User: The target is the NlpC/P60 domain-containing protein from Kytococcus.

Target sequence: MPAVATRRSVLTGTAAAAVGAAAVTVGGATGASALTRTSRRNIYRTARTQEGKPYVYGANGPSAYDCSGLVQWAYKRHGITLPRSAATQYRRAKAISRRNATLGDMLFVGNYNHASHVGFYVPWNGRNYIFHAPRPGRRVVCDRIWTWRYTTRRFY

Starting minibinder: QDEYLDPGDLWVDPPEVDKELARKNPALARKFEEEMAKMPSDEEMYNDPEYRRTLRELERYLREEDQ

Computed backbone of the complex, before any changes:
């Protein structure tokens, strides 16, 4: 129900959440939530070691990947089991505003519950990139994001 | 209920071209394909001089945080 959330999702209103994140990430989450800013960066770094490997439909590593298979593989290397499909990964992740999203968060393109594409969100120097297994005929790569129709989400 | 568990969540096809999705909801599949078709080619990325510099700077930054 995206119309229900007729929120100004990219409003600076999320700045208050950013302040909370800067001071106390454990306010509601206790005890070594397995996913911190550092751990998400390390998982992204793990995914980056797969650059150049081919896209193969249905693959989840270590020799080839589809989009959600790359994400699943990278998280598994850090002890975290994610769902296999982009749609179920989307539902597992929590929304985060583009202003608050950081390197290693997730970037989803498409109709999120039924047909989604996923990769690692890479914001750098005023531009947005996605590190992903893109599609057949291509390889794992960092691409410039090509569409405004995407959402940023975070695994916790 | 916000929590929704599709029986296929345990094992599902990759999000790329799903023939069953295309049959059940062709408009949705077409919109997805249209957005994916806008993805830049390897040539377009290789012609972006800022792209490689940005990734090297980011990689260096991440190494320094590892100490």
């Amino acid at each position: 129900m995206p119309a229900v959330a007729t929120r100004r999702s990219v409003l600076t209103g999320t700045a208050a959440a950013a302040v909370g994140a800067a001071a106390v990430t454990v306010g509601g989450a206790t005890g070594a939530s397995a996913l911190t800013r550092t751990s998400r960066r390390n998982i992204y770094r793990t995914a980056r070691t797969q650059e150049g490997k081919p896209y193969v439909y249905g693959a989840n590593g270590p020799s080839a990947y589809d989009c959600s298979g790359l994400v699943q593989w990278a998280y598994k290397r850090h002890g975290i089991t994610l769902p296999r499909s982009a749609a179920t990964q989307y539902r597992r992740a929590k929304a985060i505003s583009r202003r608050n999203a950081t390197l290693g968060d997730m970037l989803f393109v498409g109709n999120y519950n039924h047909a989604s594409h996923v990769g690692f969100y890479v914001p750098w120097n005023g531009r947005n990139y996605i590190f992903h297994a893109p599609r057949p005929g291509r390889r794992v790569v960092c691409d410039r994001i090509w569409t405004w129709r995407y959402t940023t989400r975070r695994f916790y | 209920q916000d929590e929704y568990l599709d029986p296929g969540d345990l094992w599902v096809d990759p999000p790329e071209v799903d023939k069953e999705l295309a049959r059940k909801n062709p408009a949705l599949a077409r919109k997805f394909e249209e957005e994916m078709a806008k993805m830049p080619s390897d040539e377009e990325m290789y012609n972006d001089p800022e792209y490689r510099r940005t990734l090297r700077e980011l990689e260096r930054y991440l190494r320094e945080e590892d100490q």

Expert: All structures and binding effects discussed here are computed rather than measured.

User: How is binding affected by the binder replacements Met39Val and Met45Arg?

Expert: Negatively, the predictions say. The binder's loop residue Met39 rests against target His132, Pro134, Arg135, Arg138 and Trp146, while Met45 in helix 3 meets target Asp143 and Arg144. The new design cannot be placed reliably. Valine may be too short, and arginine may repel Arg144, but their effects cannot be separated.

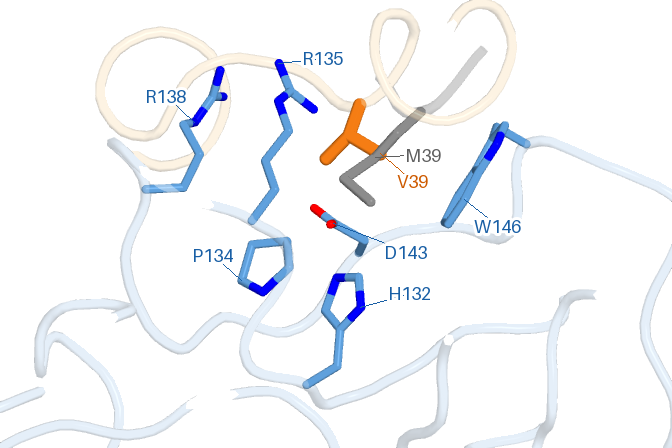
Met39Val near target His132, Pro134 and Trp146, with the old side chain gray, the new one orange and target residues blue. These views use one predicted model apiece and draw its polar contacts as dashes; the discussion ignores those that don't recur across predictions.

User: Do Met39Phe and Glu57Arg favour binding or disfavour it?

Expert: They are predicted to disfavour it, and no dependable complex emerges. A rigid ring may not fit where flexible methionine does. Glu57, in binder helix 4, originally touches target Trp124 and hydrogen-bonds to Asn125, an arrangement that arginine might upset.

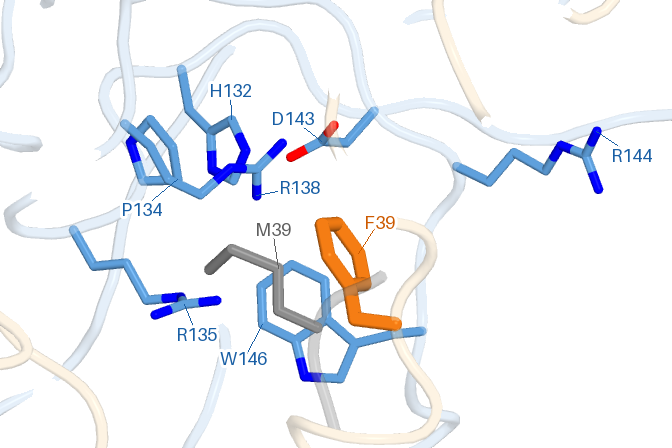
Met39Phe among target His132, Pro134, Arg135 and Trp146.

User: How would Val12Thr and Thr54Val change engagement with the target?

Expert: They leave predicted engagement about the same. Binder loop position 12 loses its contact with target Arg84. In helix 4, Val54 keeps threonine's packing against target Trp124 and Tyr129, plausibly because their shapes are similar, but loses a backbone hydrogen bond to Trp124. The binder shifts, trading contacts elsewhere, and the starting design stays.

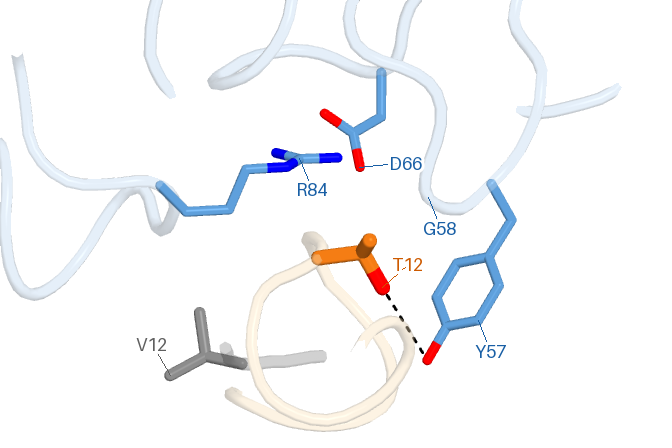
Val12Thr near target Tyr57 and Arg84, with the old binder laid onto the new pose.

User: Evaluate the effect of Tyr4Phe and Leu58Arg on affinity.

Expert: Predicted affinity decreases, and the binder's position becomes uncertain. Its loop residue Tyr4 has no steady target contact to lose, whereas Leu58 in helix 4 lies against target Trp124. Putting a charge on that hydrophobic surface seems the likelier cause.

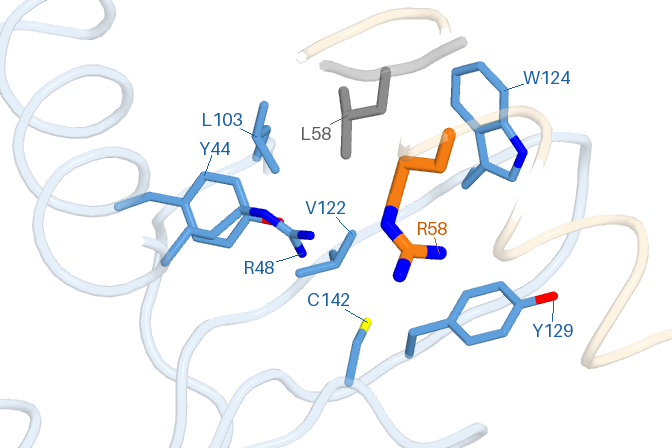
Leu58Arg beside target Tyr44, Leu103, Val122 and Trp124.

User: Does the design with Pro14Ala and Met39Phe bind more tightly than the best design so far?

Expert: No, computed binding is weaker, with no trustworthy bound structure. Binder loop residue Pro14 only grazes target Tyr57, so disturbed packing at position 39 is the stronger suspect, although alanine could also alter the loop.

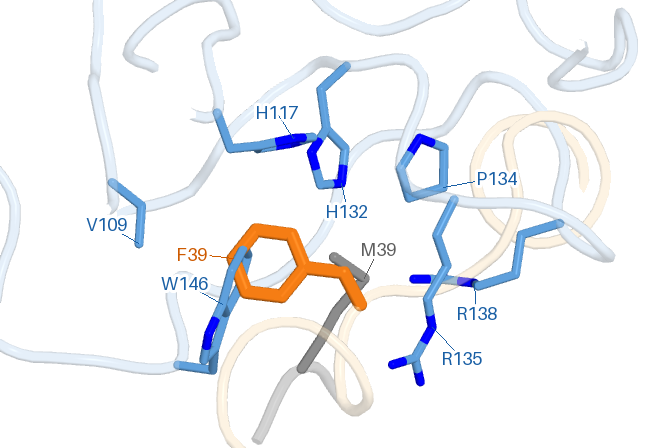
Met39Phe near target His132, Pro134 and Trp146, with the variant laid onto the earlier design's pose.

User: Lys31Glu with Glu35Asp: good idea or bad idea for binding?

Expert: Good idea, as predicted affinity rises. Both sit in binder helix 2. Lys31 has no lasting target contact, but in the shifted pose Glu31 forms a salt bridge with target Arg149. Asp35 keeps glutamate's hydrogen bonds to target Trp146 and Thr147, and adds packing against Thr147 and its own salt bridge to Arg149. Pairing that arginine with acids probably explains the gain. Both replacements are carried forward.

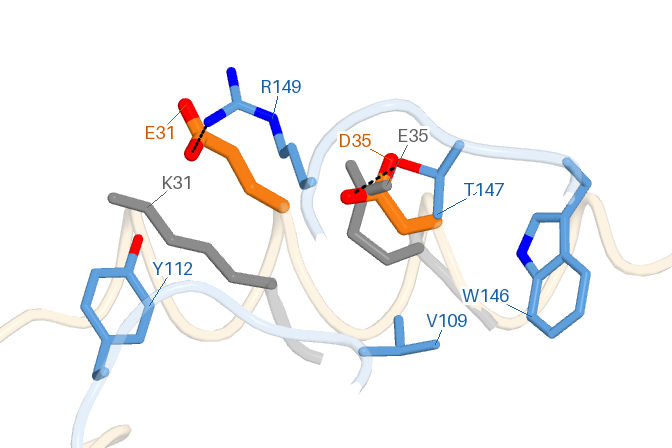
Lys31Glu and Glu35Asp beside target Trp146, Thr147 and Arg149.

User: How is binding affected by Met36Tyr and Tyr51Pro?

Expert: Negatively, by prediction. Met36 in binder helix 2 touches target Val109, His117 and Trp146, while tyrosine keeps only His117. In helix 4, Pro51 meets target Tyr129, Cys142 and Asp143 but lacks Tyr51's hydrogen bond to the Cys142 backbone. Either loss could matter, and proline may also strain the helix.

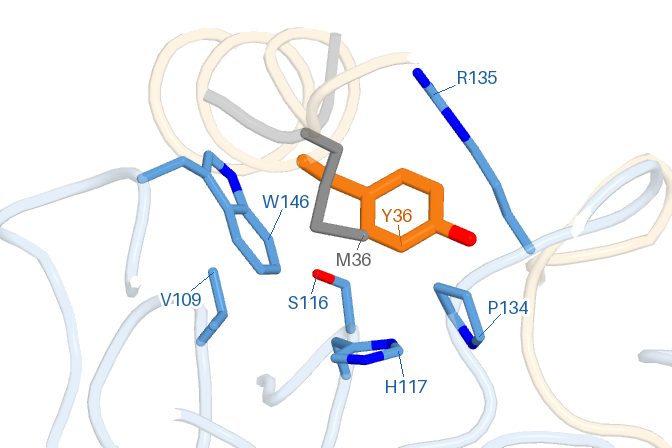
Met36Tyr among target Val109, His117 and Trp146.

User: Do Ser41Thr and Thr54Asp favour binding or disfavour it?

Expert: They favour it in the predictions. Binder loop position 41 only brushes target Arg138 with either residue. As the pose adjusts, Asp54 retains the packing against target Trp124 and Tyr129 and the hydrogen bond to Tyr129, adding a hydrogen bond to Asn125 and a salt bridge with Arg127. The new acid therefore looks like the main contributor. Both replacements are kept.

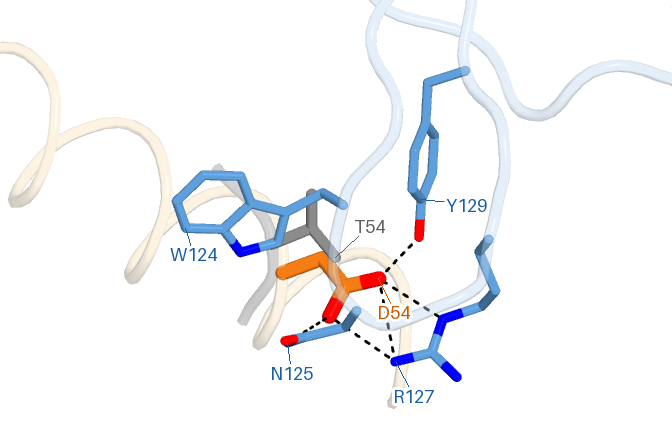
Thr54Asp with target Trp124, Asn125, Arg127 and Tyr129.

User: How would Phe32Ser and Asp42Ser change engagement?

Expert: They weaken modelled engagement. Phe32 in binder helix 2 covers target Val109, Gly110 and Ser116, whereas serine offers just a hydrogen bond to Ser116. In helix 3, Asp42's salt bridge with target Arg138 becomes a hydrogen bond. Small, neutral serines apparently cannot make up for the lost ring and charge together.

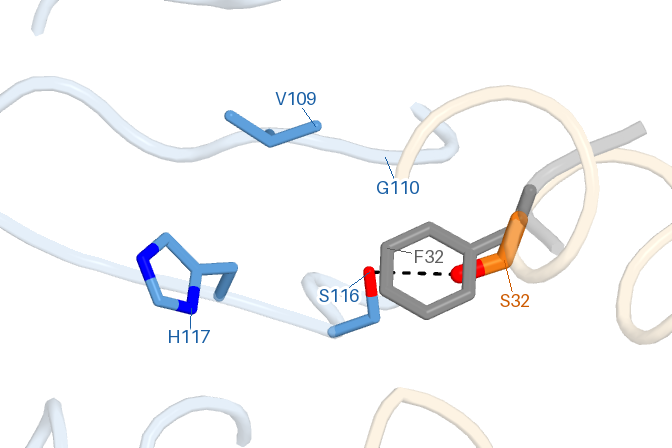
Phe32Ser beside target Val109, Gly110, Ser116 and His117.

User: Evaluate the effect of Glu50Ala and Asp54Asn on affinity.

Expert: Computed affinity decreases. Both acids in binder helix 4 form salt bridges with target Arg127, and both bridges disappear. Ala50 scarcely reaches target Tyr129. Asn54 still hydrogen-bonds to target Asn125 and Tyr129 and preserves the aromatic packing, which suggests that charge matters here beyond hydrogen bonding.

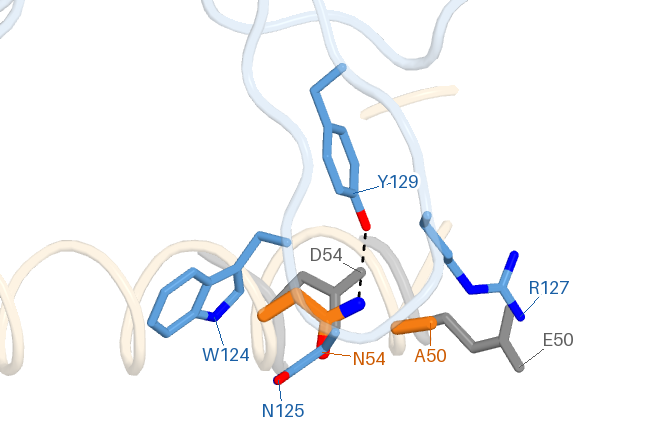
Glu50Ala and Asp54Asn near target Asn125, Arg127 and Tyr129.

User: Does the design with Asp35Leu and Met39Trp bind more tightly than the best design so far?

Expert: No, predicted binding is far weaker, and no convincing placement is found. Leucine cannot reproduce binder Asp35's salt bridge with target Arg149 or its side-chain hydrogen bond to Thr147. Tryptophan may also overfill the space that Met39 occupies.

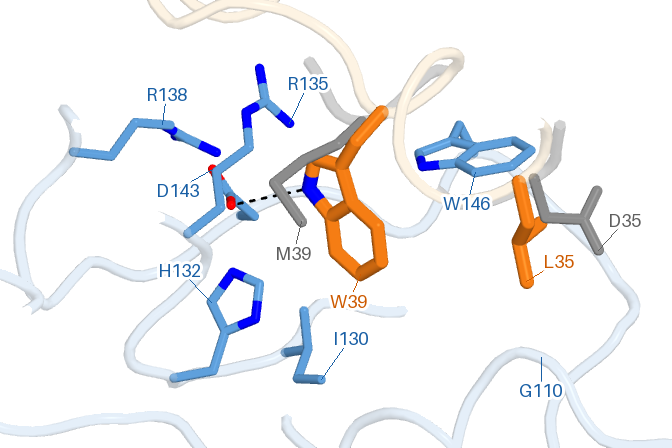
Asp35Leu and Met39Trp with target His132, Arg135, Arg138 and Trp146.

User: Trp11Pro with Pro14Gly: good idea or bad idea?

Expert: Good idea, with affinity expected to rise. These binder loop residues' own contacts don't explain it. Position 11 loses faint contact with target Arg84 and Ser85, while position 14 goes from grazing target Tyr57 to grazing that pair. However, the pose shifts, and binder Asp13 now lies against Arg84 and hydrogen-bonds to the backbones of Arg84 and Ser85. Relocating the proline and adding a flexible glycine may let the loop settle there. Both are carried forward.

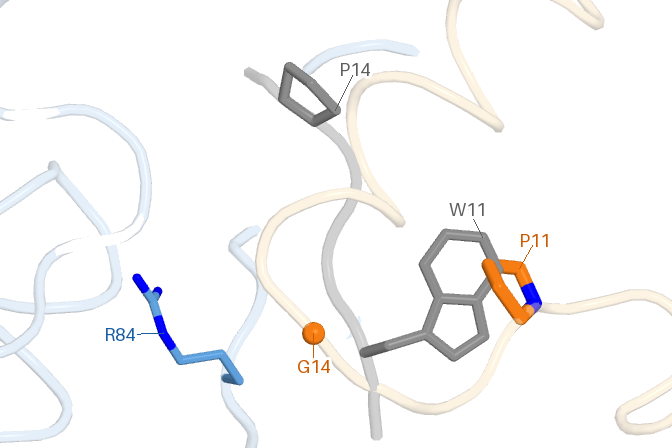
Trp11Pro and Pro14Gly near target Arg84, with the old binder laid onto the new pose.

User: How is binding affected by Pro15Asp and Asp35Glu?

Expert: Negatively, as modelled. In binder helix 1, Pro15 makes a backbone hydrogen bond to target Tyr57 and touches Gly58 and Arg84, while Asp15 merely rests against Tyr57. Binder Asp13 loses its bonds to the target backbone and approaches the like-charged target Asp66. Glu35 actually gains a hydrogen bond to target Thr147 and a salt bridge to Arg149, which Asp35 no longer makes in the best design so far. The displaced loop is thus the likelier cause.

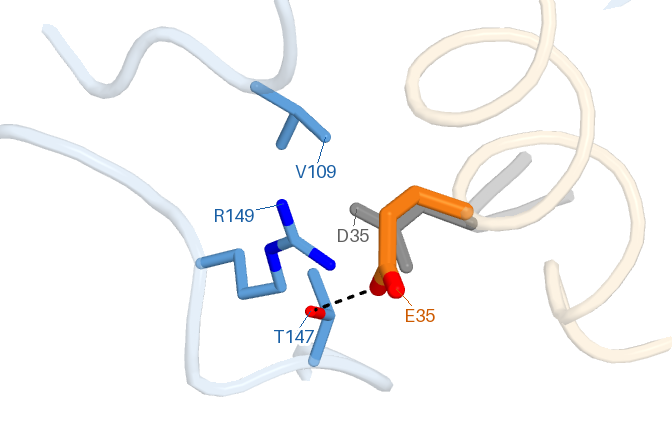
Asp35Glu beside target Val109, Thr147 and Arg149.

User: Do Asp13Ala and Met39Phe favour binding or disfavour it?

Expert: They strongly disfavour predicted binding, leaving the complex unresolved. Alanine removes the carboxylate with which binder Asp13 hydrogen-bonds to target Arg84, Ser85 and Thr88. That loss may compound a poor fit of phenylalanine at position 39.

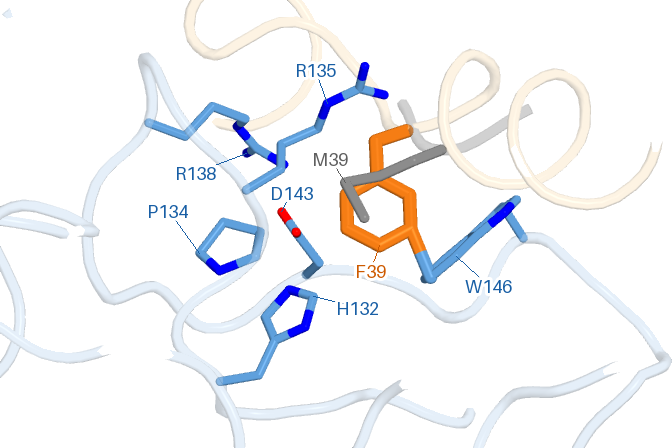
Met39Phe near target His132, Pro134, Arg135 and Trp146.

User: How would Glu3Thr and Met36Trp change engagement?

Expert: They weaken predicted engagement. Binder loop position 3 only skims the target with either residue. Trp36 keeps the packing against target His117 and Trp146 and touches Arg135, but loses methionine's backbone hydrogen bond to it. The binder shifts and, despite some new contacts elsewhere, its Asp13 lets go of the backbones of target Arg84 and Ser85. The larger ring may be pushing the binder out of position.

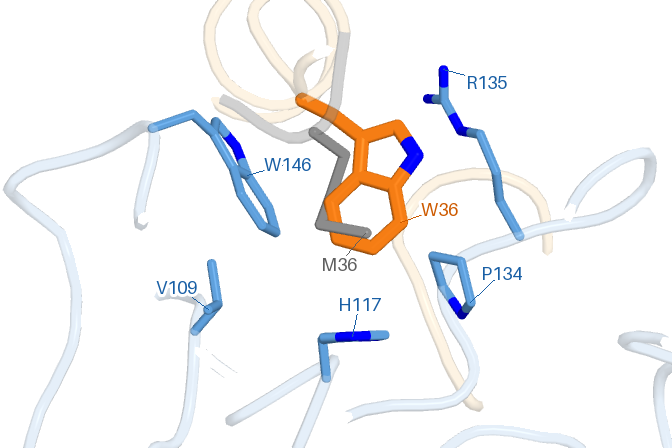
Met36Trp among target Val109, His117, Arg135 and Trp146.

User: Evaluate the effect of Asp13Ser and Met39Phe on affinity.

Expert: Predicted affinity decreases sharply, and there is no reliable structure. Serine can hydrogen-bond, but it is shorter than aspartate and uncharged, so it may not hold target Arg84, Ser85 and Thr88 as well. Because Phe39 is also present, this doesn't show whether the binder would tolerate Ser13 alone.

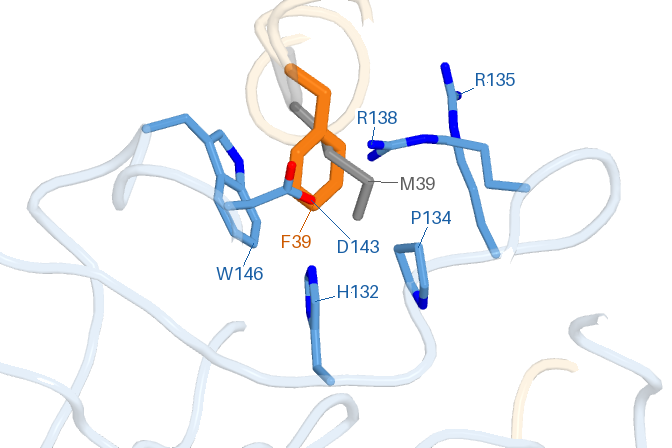
Met39Phe beside target His132, Pro134, Arg138 and Trp146.

User: Does the design with Leu28Lys and Met36His bind more tightly than the best design so far?

Expert: No, modelled binding is far weaker. Leu28 in binder helix 2 rests on target His114 and makes a backbone hydrogen bond to it, whereas lysine only brushes target Asn111. Binder His36 hardly reaches target His117, Arg135 and Trp146, and binder Asp13 again loses its bonds to the target backbone. More polar side chains seem unable to sustain the packing along this helix.

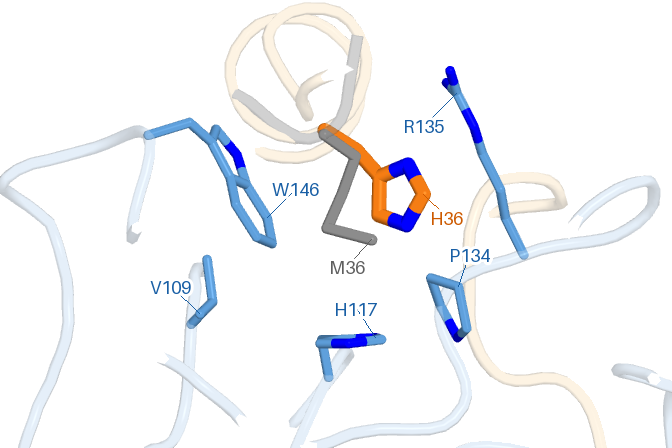
Met36His near target His117, Arg135 and Trp146.

User: Asp35Glu with Met39Phe: good idea or bad idea for binding?

Expert: Bad idea; expected binding drops steeply, and the binder cannot be placed with confidence. Asp35's contacts with target Trp146 and Arg149 are ones that glutamate also makes in earlier designs, whereas every design with Phe39 lacks a dependable pose. Losing methionine's fit is therefore the likelier cause.

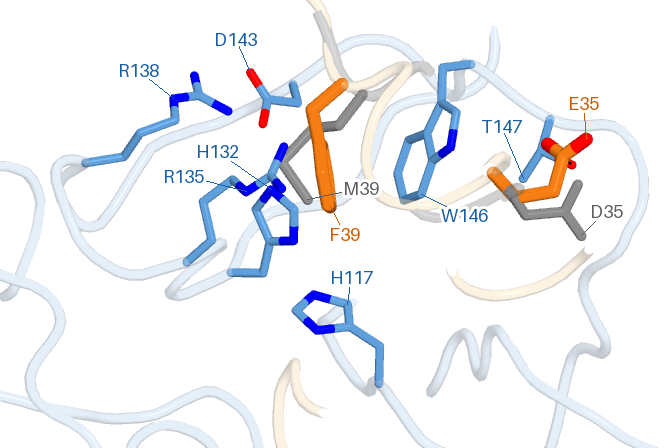
Asp35Glu and Met39Phe with target His132, Arg135, Trp146 and Thr147.

User: Which design is best overall?

Expert: The one carrying Trp11Pro, Pro14Gly, Lys31Glu, Glu35Asp, Ser41Thr and Thr54Asp. It is predicted to bind far better than the starting design, with a confidently modelled interface.

Final sequence: QDEYLDPGDLPVDGPEVDKELARKNPALAREFEEDMAKMPTDEEMYNDPEYRRDLRELERYLREEDQ

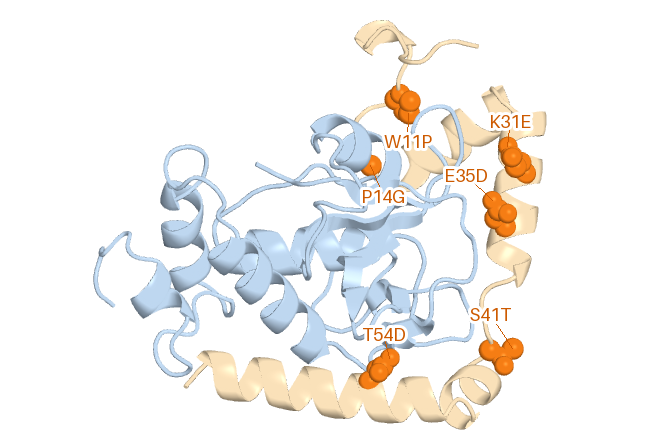
The whole final complex, with the target pale blue, the binder pale orange and the side chains that differ from the start as orange spheres.

User: What does this target want from a binder?

Expert: The predictions favour acids facing the target's arginines: binder Glu31 and Asp35 near Arg149, Asp42 at Arg138, and Glu50 and Asp54 at Arg127. They also favour hydrophobic packing by binder Leu28, Phe32, Met36 and Met39, with both methionines against target Trp146, and by binder Leu58 against target Trp124. The preferred binder loop has Pro11 and Gly14, followed by Pro15, and brings Asp13 onto the backbones of target Arg84 and Ser85.

Because the replacements come in pairs, single-position preferences remain inferences. The most consistent is to keep Met39, since every design with valine, phenylalanine or tryptophan there fares worse. The predictions also argue against aromatic side chains at binder position 36, positive charges at 28, 45, 57 or 58, serine at 32, proline at 51, and neutralising the acids that meet the target's arginines.